# Mutating a minibinder against an archaeal Brix domain protein

The starting design is a helical minibinder of 93 residues. Its first helix lies along a helix and a strand of the target, a Brix domain-containing protein from a Micrarchaeota archaeon, and its second helix rests against that strand.

Target sequence: MITTSRYPSAKTRELAKRIAGKLRTFYVARGKKTIDGIAGHARKKGESEIIVIEEKDGIPEFASAIEVSETGKWKWARRTPVSEYAV

Starting binder: DEEEVESAIDNIEILGGMYELWEKEGKSKKEKAKGIKEFLKTLLDIDAKVLIKNEKEIVKTIKKIVKLKKKGDDKKAYKVAKKLLKFLRKLNQ

The predicted pose of the binder on its target:
């Protein structure tokens, strides 16, 4: 499952969508959702990982992974440059 | 709500991108149709029978979205994706 930080630029949203396509997973618009809300959405779809595409000054730079348990508990796992997704 | 509808439309367009990747990977027509149905079933929580019955129209529409995106007609591609969402939701009742 791929989403973004809040208030993403168009560039960040489009990159998140391309990453979702490459990884054959779902894109979820961030909107006003909390991480708890997004983790609940991931659990409903049977997803164990959320990738949050983060930006600096409107430019996507990092992908932060969230691990989601079967109970819907979540934790931050790793943070990598978006370049690792080669999109 | 409106954000969920927009997300669903976005994911239908993303499925177009997946279709292109499956073509580049040399997937068969049968494999691509299966991938489309499986993705839509999970996305929309839709009855598999509805997807099987309408497979030909669904695949045709995904191909149309891909073609429009390749032409840079993003506005029309979005409208076609939105129409597919409405069609499938109506059939799923």

All structures and binding effects here come from computation, not experiment. Mutations always belong to the binder. Each trial is compared with the reference, the best design so far, which changes only when a variant improves on it.

## Trial 1: E23V

Binder Glu23, in helix 1, has no steady target contact. Does E23V reduce predicted affinity?

Result: No, it seems steady. Valine makes no lasting contact either, which probably explains the indifference.

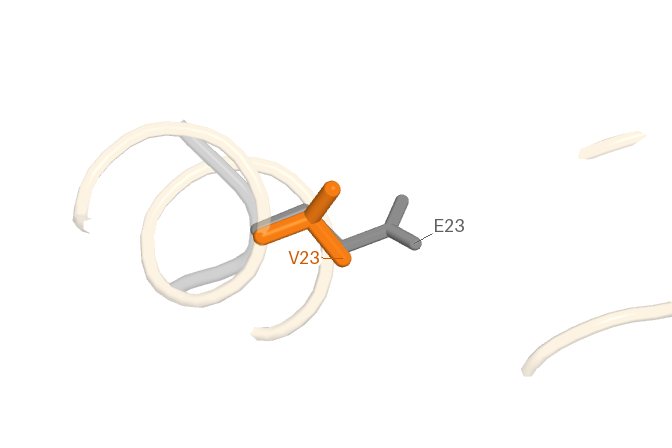
E23V, with no target residue near enough to draw; close-ups show old side chains gray, new ones orange and target residues blue. Dashes in these pictures mark polar contacts in a single prediction; the text follows the consensus of the predictions, so the two can differ.

## Trial 2: S7F/N11L/I14V/W22Q

In helix 1, Ser7 and Asn11 hydrogen-bond to the backbone of target Ala29 and Tyr27, respectively. Ile14 lies against target Lys17, Ala20 and Tyr27, and Trp22 grazes target Arg24. How do these mutations alter the interaction?

Result: The predicted interaction is greatly diminished, with no reliable binding arrangement. Losing both hydrogen-bonding side chains may matter, but no mutation is isolated.

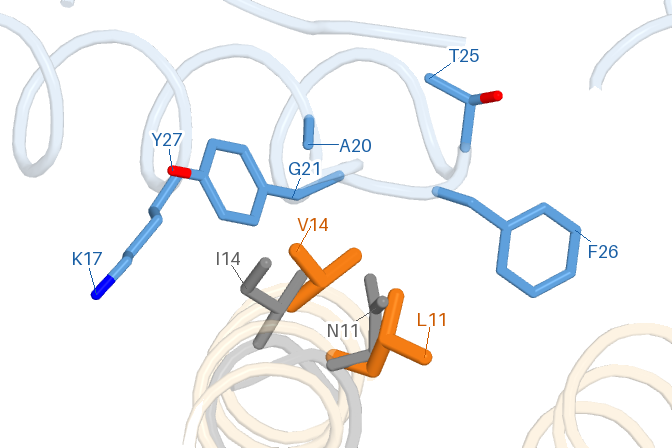
I14V and N11L overlaid on the reference pose, near target Lys17, Ala20 and Tyr27.

## Trial 3: T42R

Thr42, in helix 2, touches target Phe26 and makes a backbone hydrogen bond with target Lys45. What does T42R do to affinity?

Result: Predicted affinity is about unchanged. Arginine keeps the Phe26 contact and trades the hydrogen bond for a salt bridge to target Glu47, apparently an even exchange.

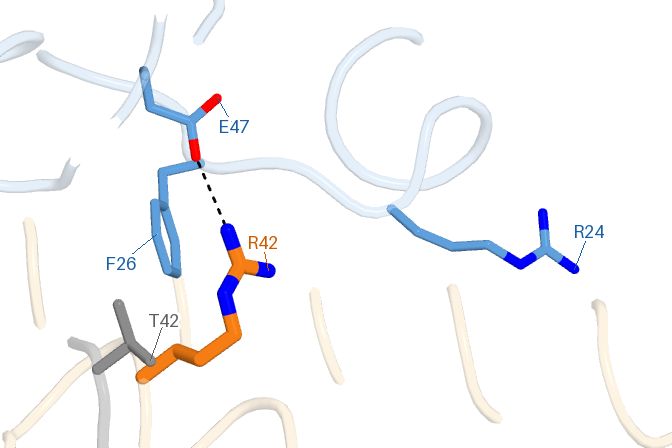
T42R with target Arg24, Phe26 and Glu47.

## Trial 4: E3Y/D10E/N11V/F39M

Helix 1 residues Glu3 and Asp10 form salt bridges with target Lys33 and Lys17, respectively. Asn11 bonds to target Tyr27, and Phe39 in helix 2 contacts target Phe26. Is this set likely to harm binding?

Result: Yes, severe harm is predicted, and the binder's placement becomes uncertain. Asn11 is again replaced, though any of the mutations could contribute.

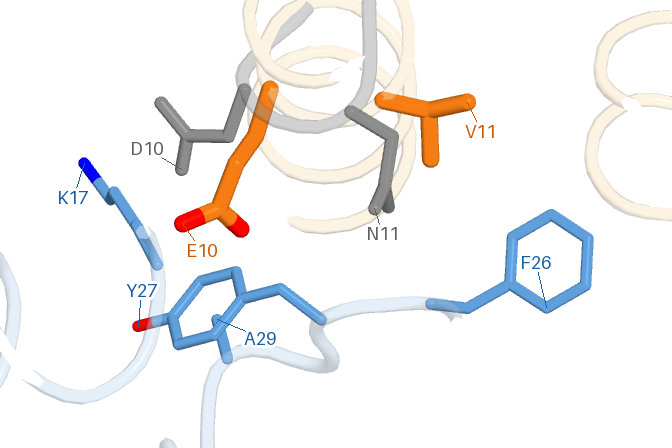
D10E and N11V overlaid on the reference pose, near target Lys17, Phe26 and Tyr27.

## Trial 5: I14W

Ile14 sits between the target's helix (Lys17, Ala20) and strand (Tyr27). Does I14W reduce affinity?

Result: Yes, predicted affinity falls sharply, and no convincing complex emerges. Tryptophan is probably too bulky for this space.

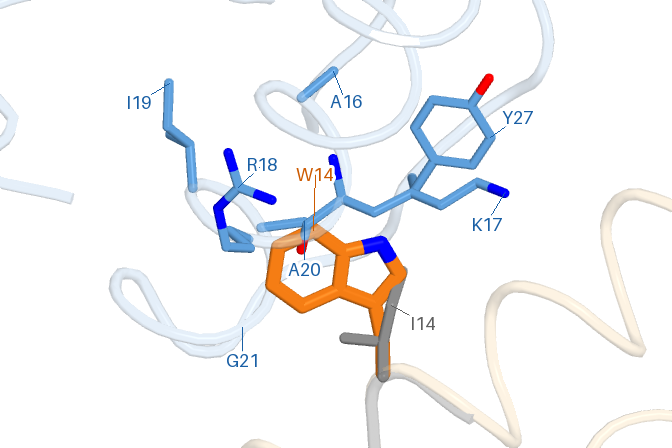
I14W overlaid on the reference pose, near target Lys17, Ala20, Gly21 and Tyr27.

## Trial 6: N11L

Asn11 nestles against target Phe26 and Tyr27 while bonding to the Tyr27 backbone. How does N11L alone alter the interaction?

Result: The modelled interaction is greatly diminished, leaving no dependable pose. Leucine is similar in size but lacks the amide, so it probably leaves a polar backbone group on the strand without a partner.

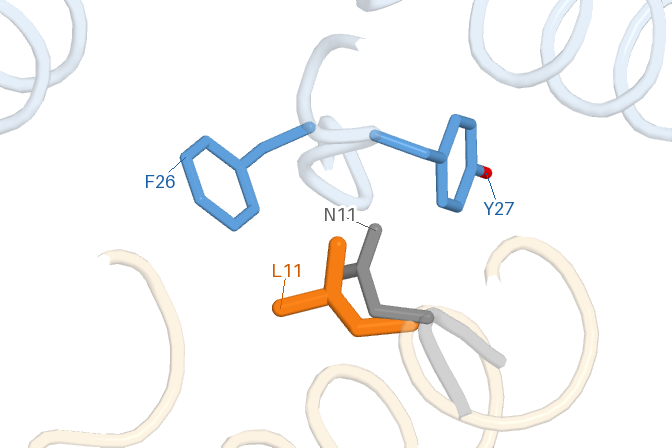
N11L overlaid on the reference pose, beside target Phe26 and Tyr27.

## Trial 7: E3F/N11R

Glu3 pairs with target Lys33, and Asn11 bonds to the target strand. What does E3F/N11R do to affinity?

Result: It lowers predicted affinity greatly, and the pose is unresolved. Arginine can donate hydrogen bonds but may be too long for this site. The removed acid could also contribute.

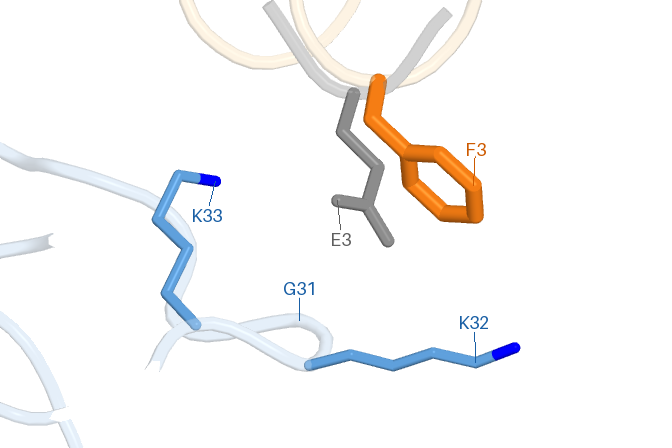
E3F overlaid on the reference pose, near target Lys32 and Lys33.

## Trial 8: S7N/N11S

Ser7 and Asn11 both bond to the target backbone. Is S7N/N11S likely to be harmful?

Result: Yes, it is predicted to be very harmful, with no trustworthy pose. Both replacements are polar, suggesting that reach and geometry matter as well as polarity.

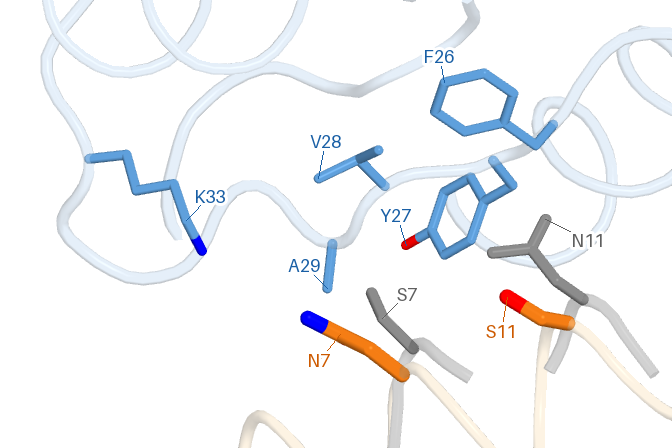
S7N and N11S with target Phe26, Tyr27 and Ala29.

## Trial 9: S7E

Ser7 bonds to the backbone of Ala29, in a target loop. Does S7E reduce affinity?

Result: No, predicted affinity increases, and S7E joins the reference. Glutamate keeps that bond, touches target Val28 and forms a salt bridge with target Lys33. Its length and charge plausibly outweigh binder Asp10 losing contact with target Tyr27.

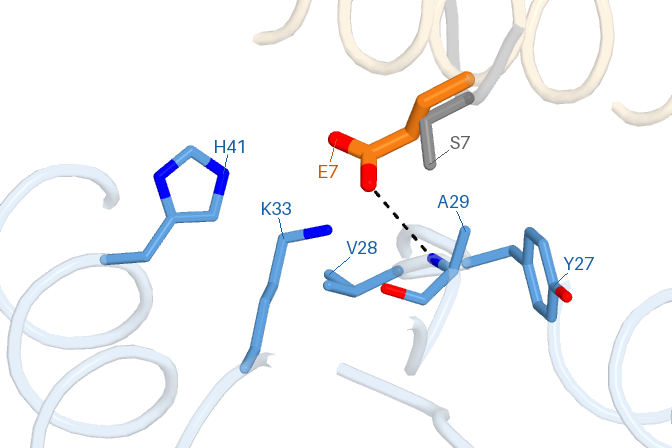
S7E with target Val28, Ala29 and Lys33.

## Trial 10: E7R/N11R/I14L/F39V

Glu7 pairs with target Lys33, Asn11 and Ile14 meet target Tyr27, and Phe39 touches target Phe26. How does replacing them alter the interaction?

Result: The predicted interaction is greatly diminished, without a credible pose. Reversing the charge near Lys33 and removing Asn11 are both suspects.

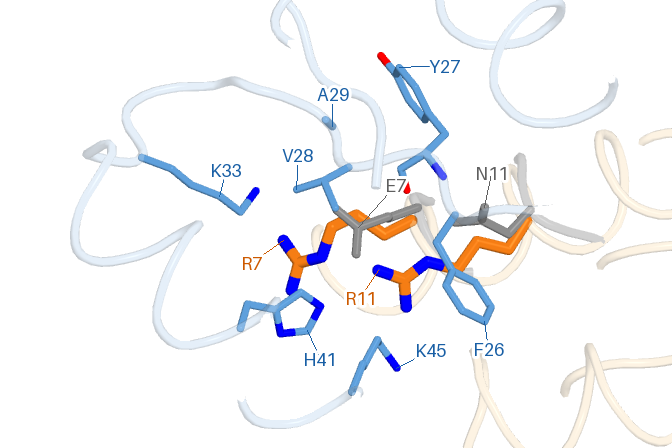
E7R and N11R overlaid on the reference pose, near target Tyr27, Lys33 and Lys45.

## Trial 11: G17N/T42R

Gly17, in helix 1, has no steady contact, while Thr42 meets target Phe26 and Lys45. What does this pair do to affinity?

Result: It lowers predicted affinity. Asn17 brushes target Lys17 and Arg18, Arg42 pairs with target Glu47, and binder Leu21 reaches target Lys22. However, binder Glu7 loses its bonds to target Ala29 and Lys33, which may cost more than these contacts provide.

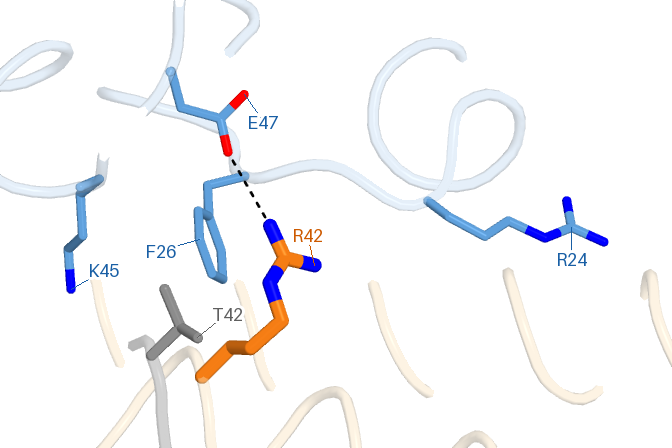
T42R with target Phe26, Lys45 and Glu47.

## Trial 12: I14V/F39Y

Ile14 contacts target Lys17, Ala20 and Tyr27, and Phe39 leans on target Phe26. Is I14V/F39Y likely to be harmful?

Result: No, it is predicted to be beneficial, and both mutations are kept. Val14 retains the Lys17 and Ala20 contacts, while Tyr39 hydrogen-bonds to the backbone of target Thr25. Binder Glu7 switches to target His41 and Lys45, and binder Asp10 regains target Tyr27. A smaller side chain and an added hydroxyl may seat the binder better, but their effects cannot be separated.

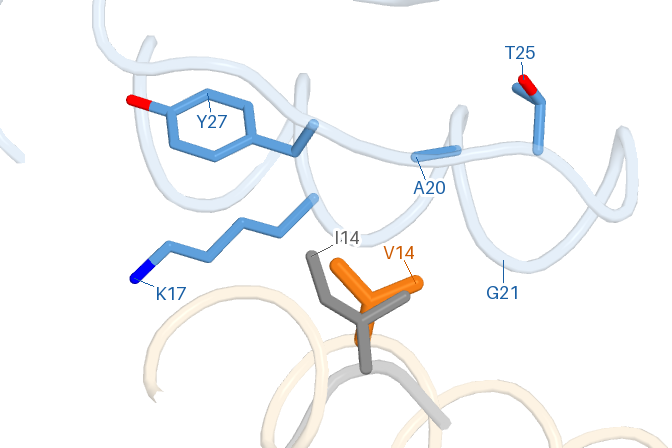
I14V with target Lys17, Ala20 and Tyr27.

## Trial 13: D10V

Asp10 rests against target Lys17 and Tyr27, forming a salt bridge with the lysine. Does D10V reduce affinity?

Result: Yes, predicted affinity drops steeply. Valine touches both residues but cannot pair with a charge. Salt bridges from binder Glu13 to target Lys17 and from binder Lys69 to target Glu14 also disappear. Extra helix 2 contact with target Phe26 does not compensate, suggesting that the acid anchors this region.

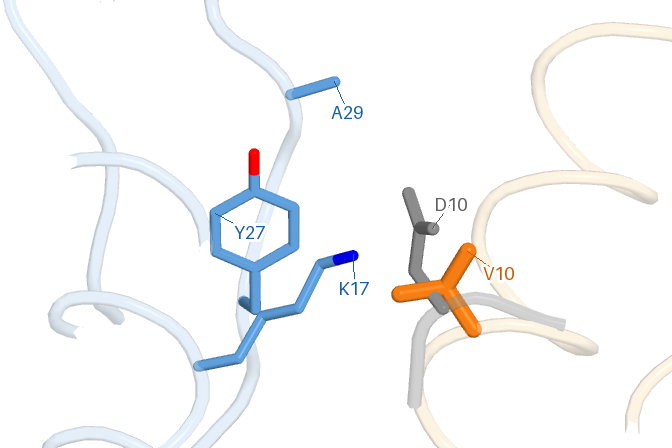
D10V with target Lys17, Tyr27 and Ala29.

## Trial 14: E7A/L21F/E38D/K69R

Glu7 bonds to target His41 and Lys45, and Leu21 in helix 1 touches target Lys22. Glu38 in helix 2 has no steady partner, while Lys69 in helix 3 pairs with target Glu14. How do these mutations alter the interaction?

Result: The predicted interaction is diminished. Phe21 spreads over target Gly21, Lys22 and Val87, Arg69 keeps the salt bridge, and Asp38 stays unengaged. Ala7 holds nothing, so losing the glutamate is a plausible cause.

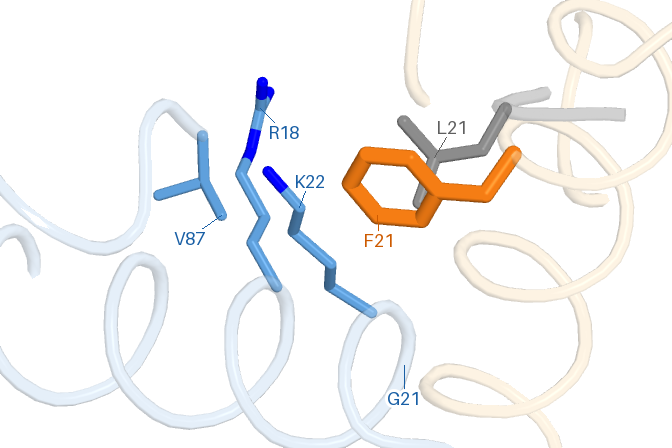
L21F with target Gly21, Lys22 and Val87.

## Trial 15: G17N/L21F/T42R/L91I

In the current reference, Leu21 touches target Lys22, while Gly17, Thr42 and helix 4's Leu91 lack steady contacts. What does this combination do to affinity?

Result: It raises predicted affinity, and all four mutations are kept. Asn17 bonds to the backbone of target Lys17, and Phe21 covers target Arg18, Gly21, Lys22 and Val87. Arg42 bonds to the backbone of target Arg24 and touches target Phe26, while Ile91 remains unengaged.

Three of these mutations appeared earlier in weaker variants. Here the contact area may broaden while Glu7 keeps its partners, though no single mutation can be credited.

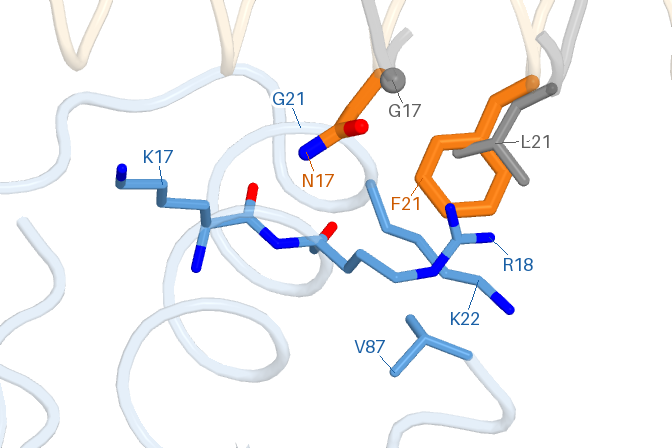
L21F and G17N with target Lys17, Arg18, Lys22 and Val87.

## Trial 16: E3M

Glu3 forms a salt bridge with target Lys33. Is E3M likely to be harmful?

Result: No, it is predicted to be roughly neutral, so the reference stays. Methionine only skims Lys33, and binder Glu7 loses its salt bridge to target Lys45. The contacts do not explain why these losses cost so little.

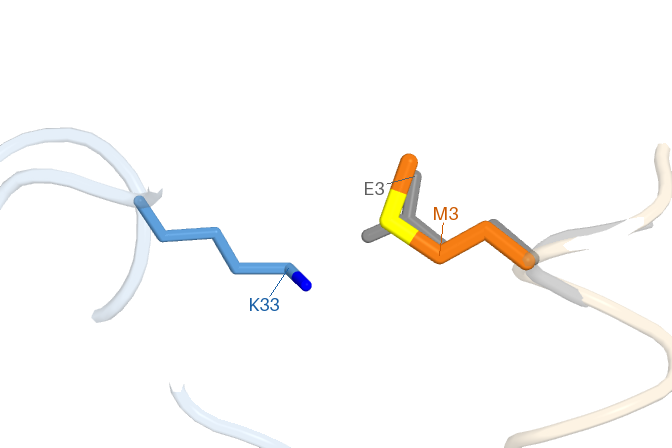
E3M beside target Lys33.

## What this target wants from a binder

The best design comes from trial 15 and carries S7E/I14V/G17N/L21F/F39Y/T42R/L91I. It is predicted to bind far better than the start, with a confidently modelled interface.

Final binder: DEEEVEEAIDNIEVLGNMYEFWEKEGKSKKEKAKGIKEYLKRLLDIDAKVLIKNEKEIVKTIKKIVKLKKKGDDKKAYKVAKKLLKFLRKINQ

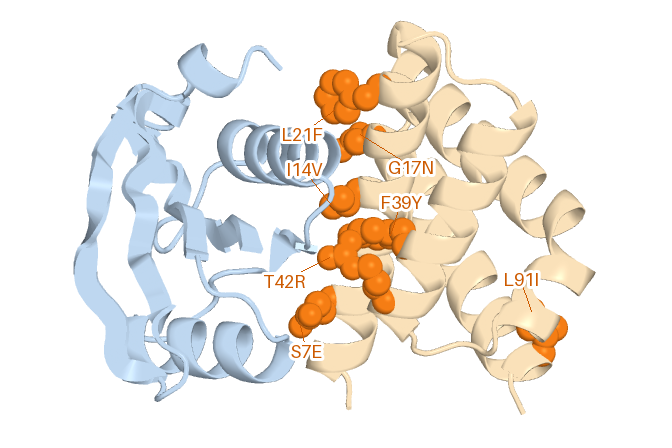
The final complex, with the target pale blue, the binder pale orange and mutated side chains as orange spheres.

The predictions favor a precise fit along binder helix 1: Asn11 bonding to the backbone of target Tyr27, Asp10 pairing with target Lys17, and Glu7 reaching nearby target lysines. Position 14 suits a compact hydrophobic side chain, valine or isoleucine, against target Ala20.

Around this core, they favor aromatic Phe21 over the target helix, with Asn17, Tyr39 and Arg42 bonding to target backbone and helix 2 covering target Phe26. These gains come only in combinations and appear to depend on context. Binder positions 3 and 23 tolerate the single mutations tried.

The predictions argue against bulk at position 14, removing the acid at 10 or probably at 7, and replacing Asn11, since every variant without it fares far worse.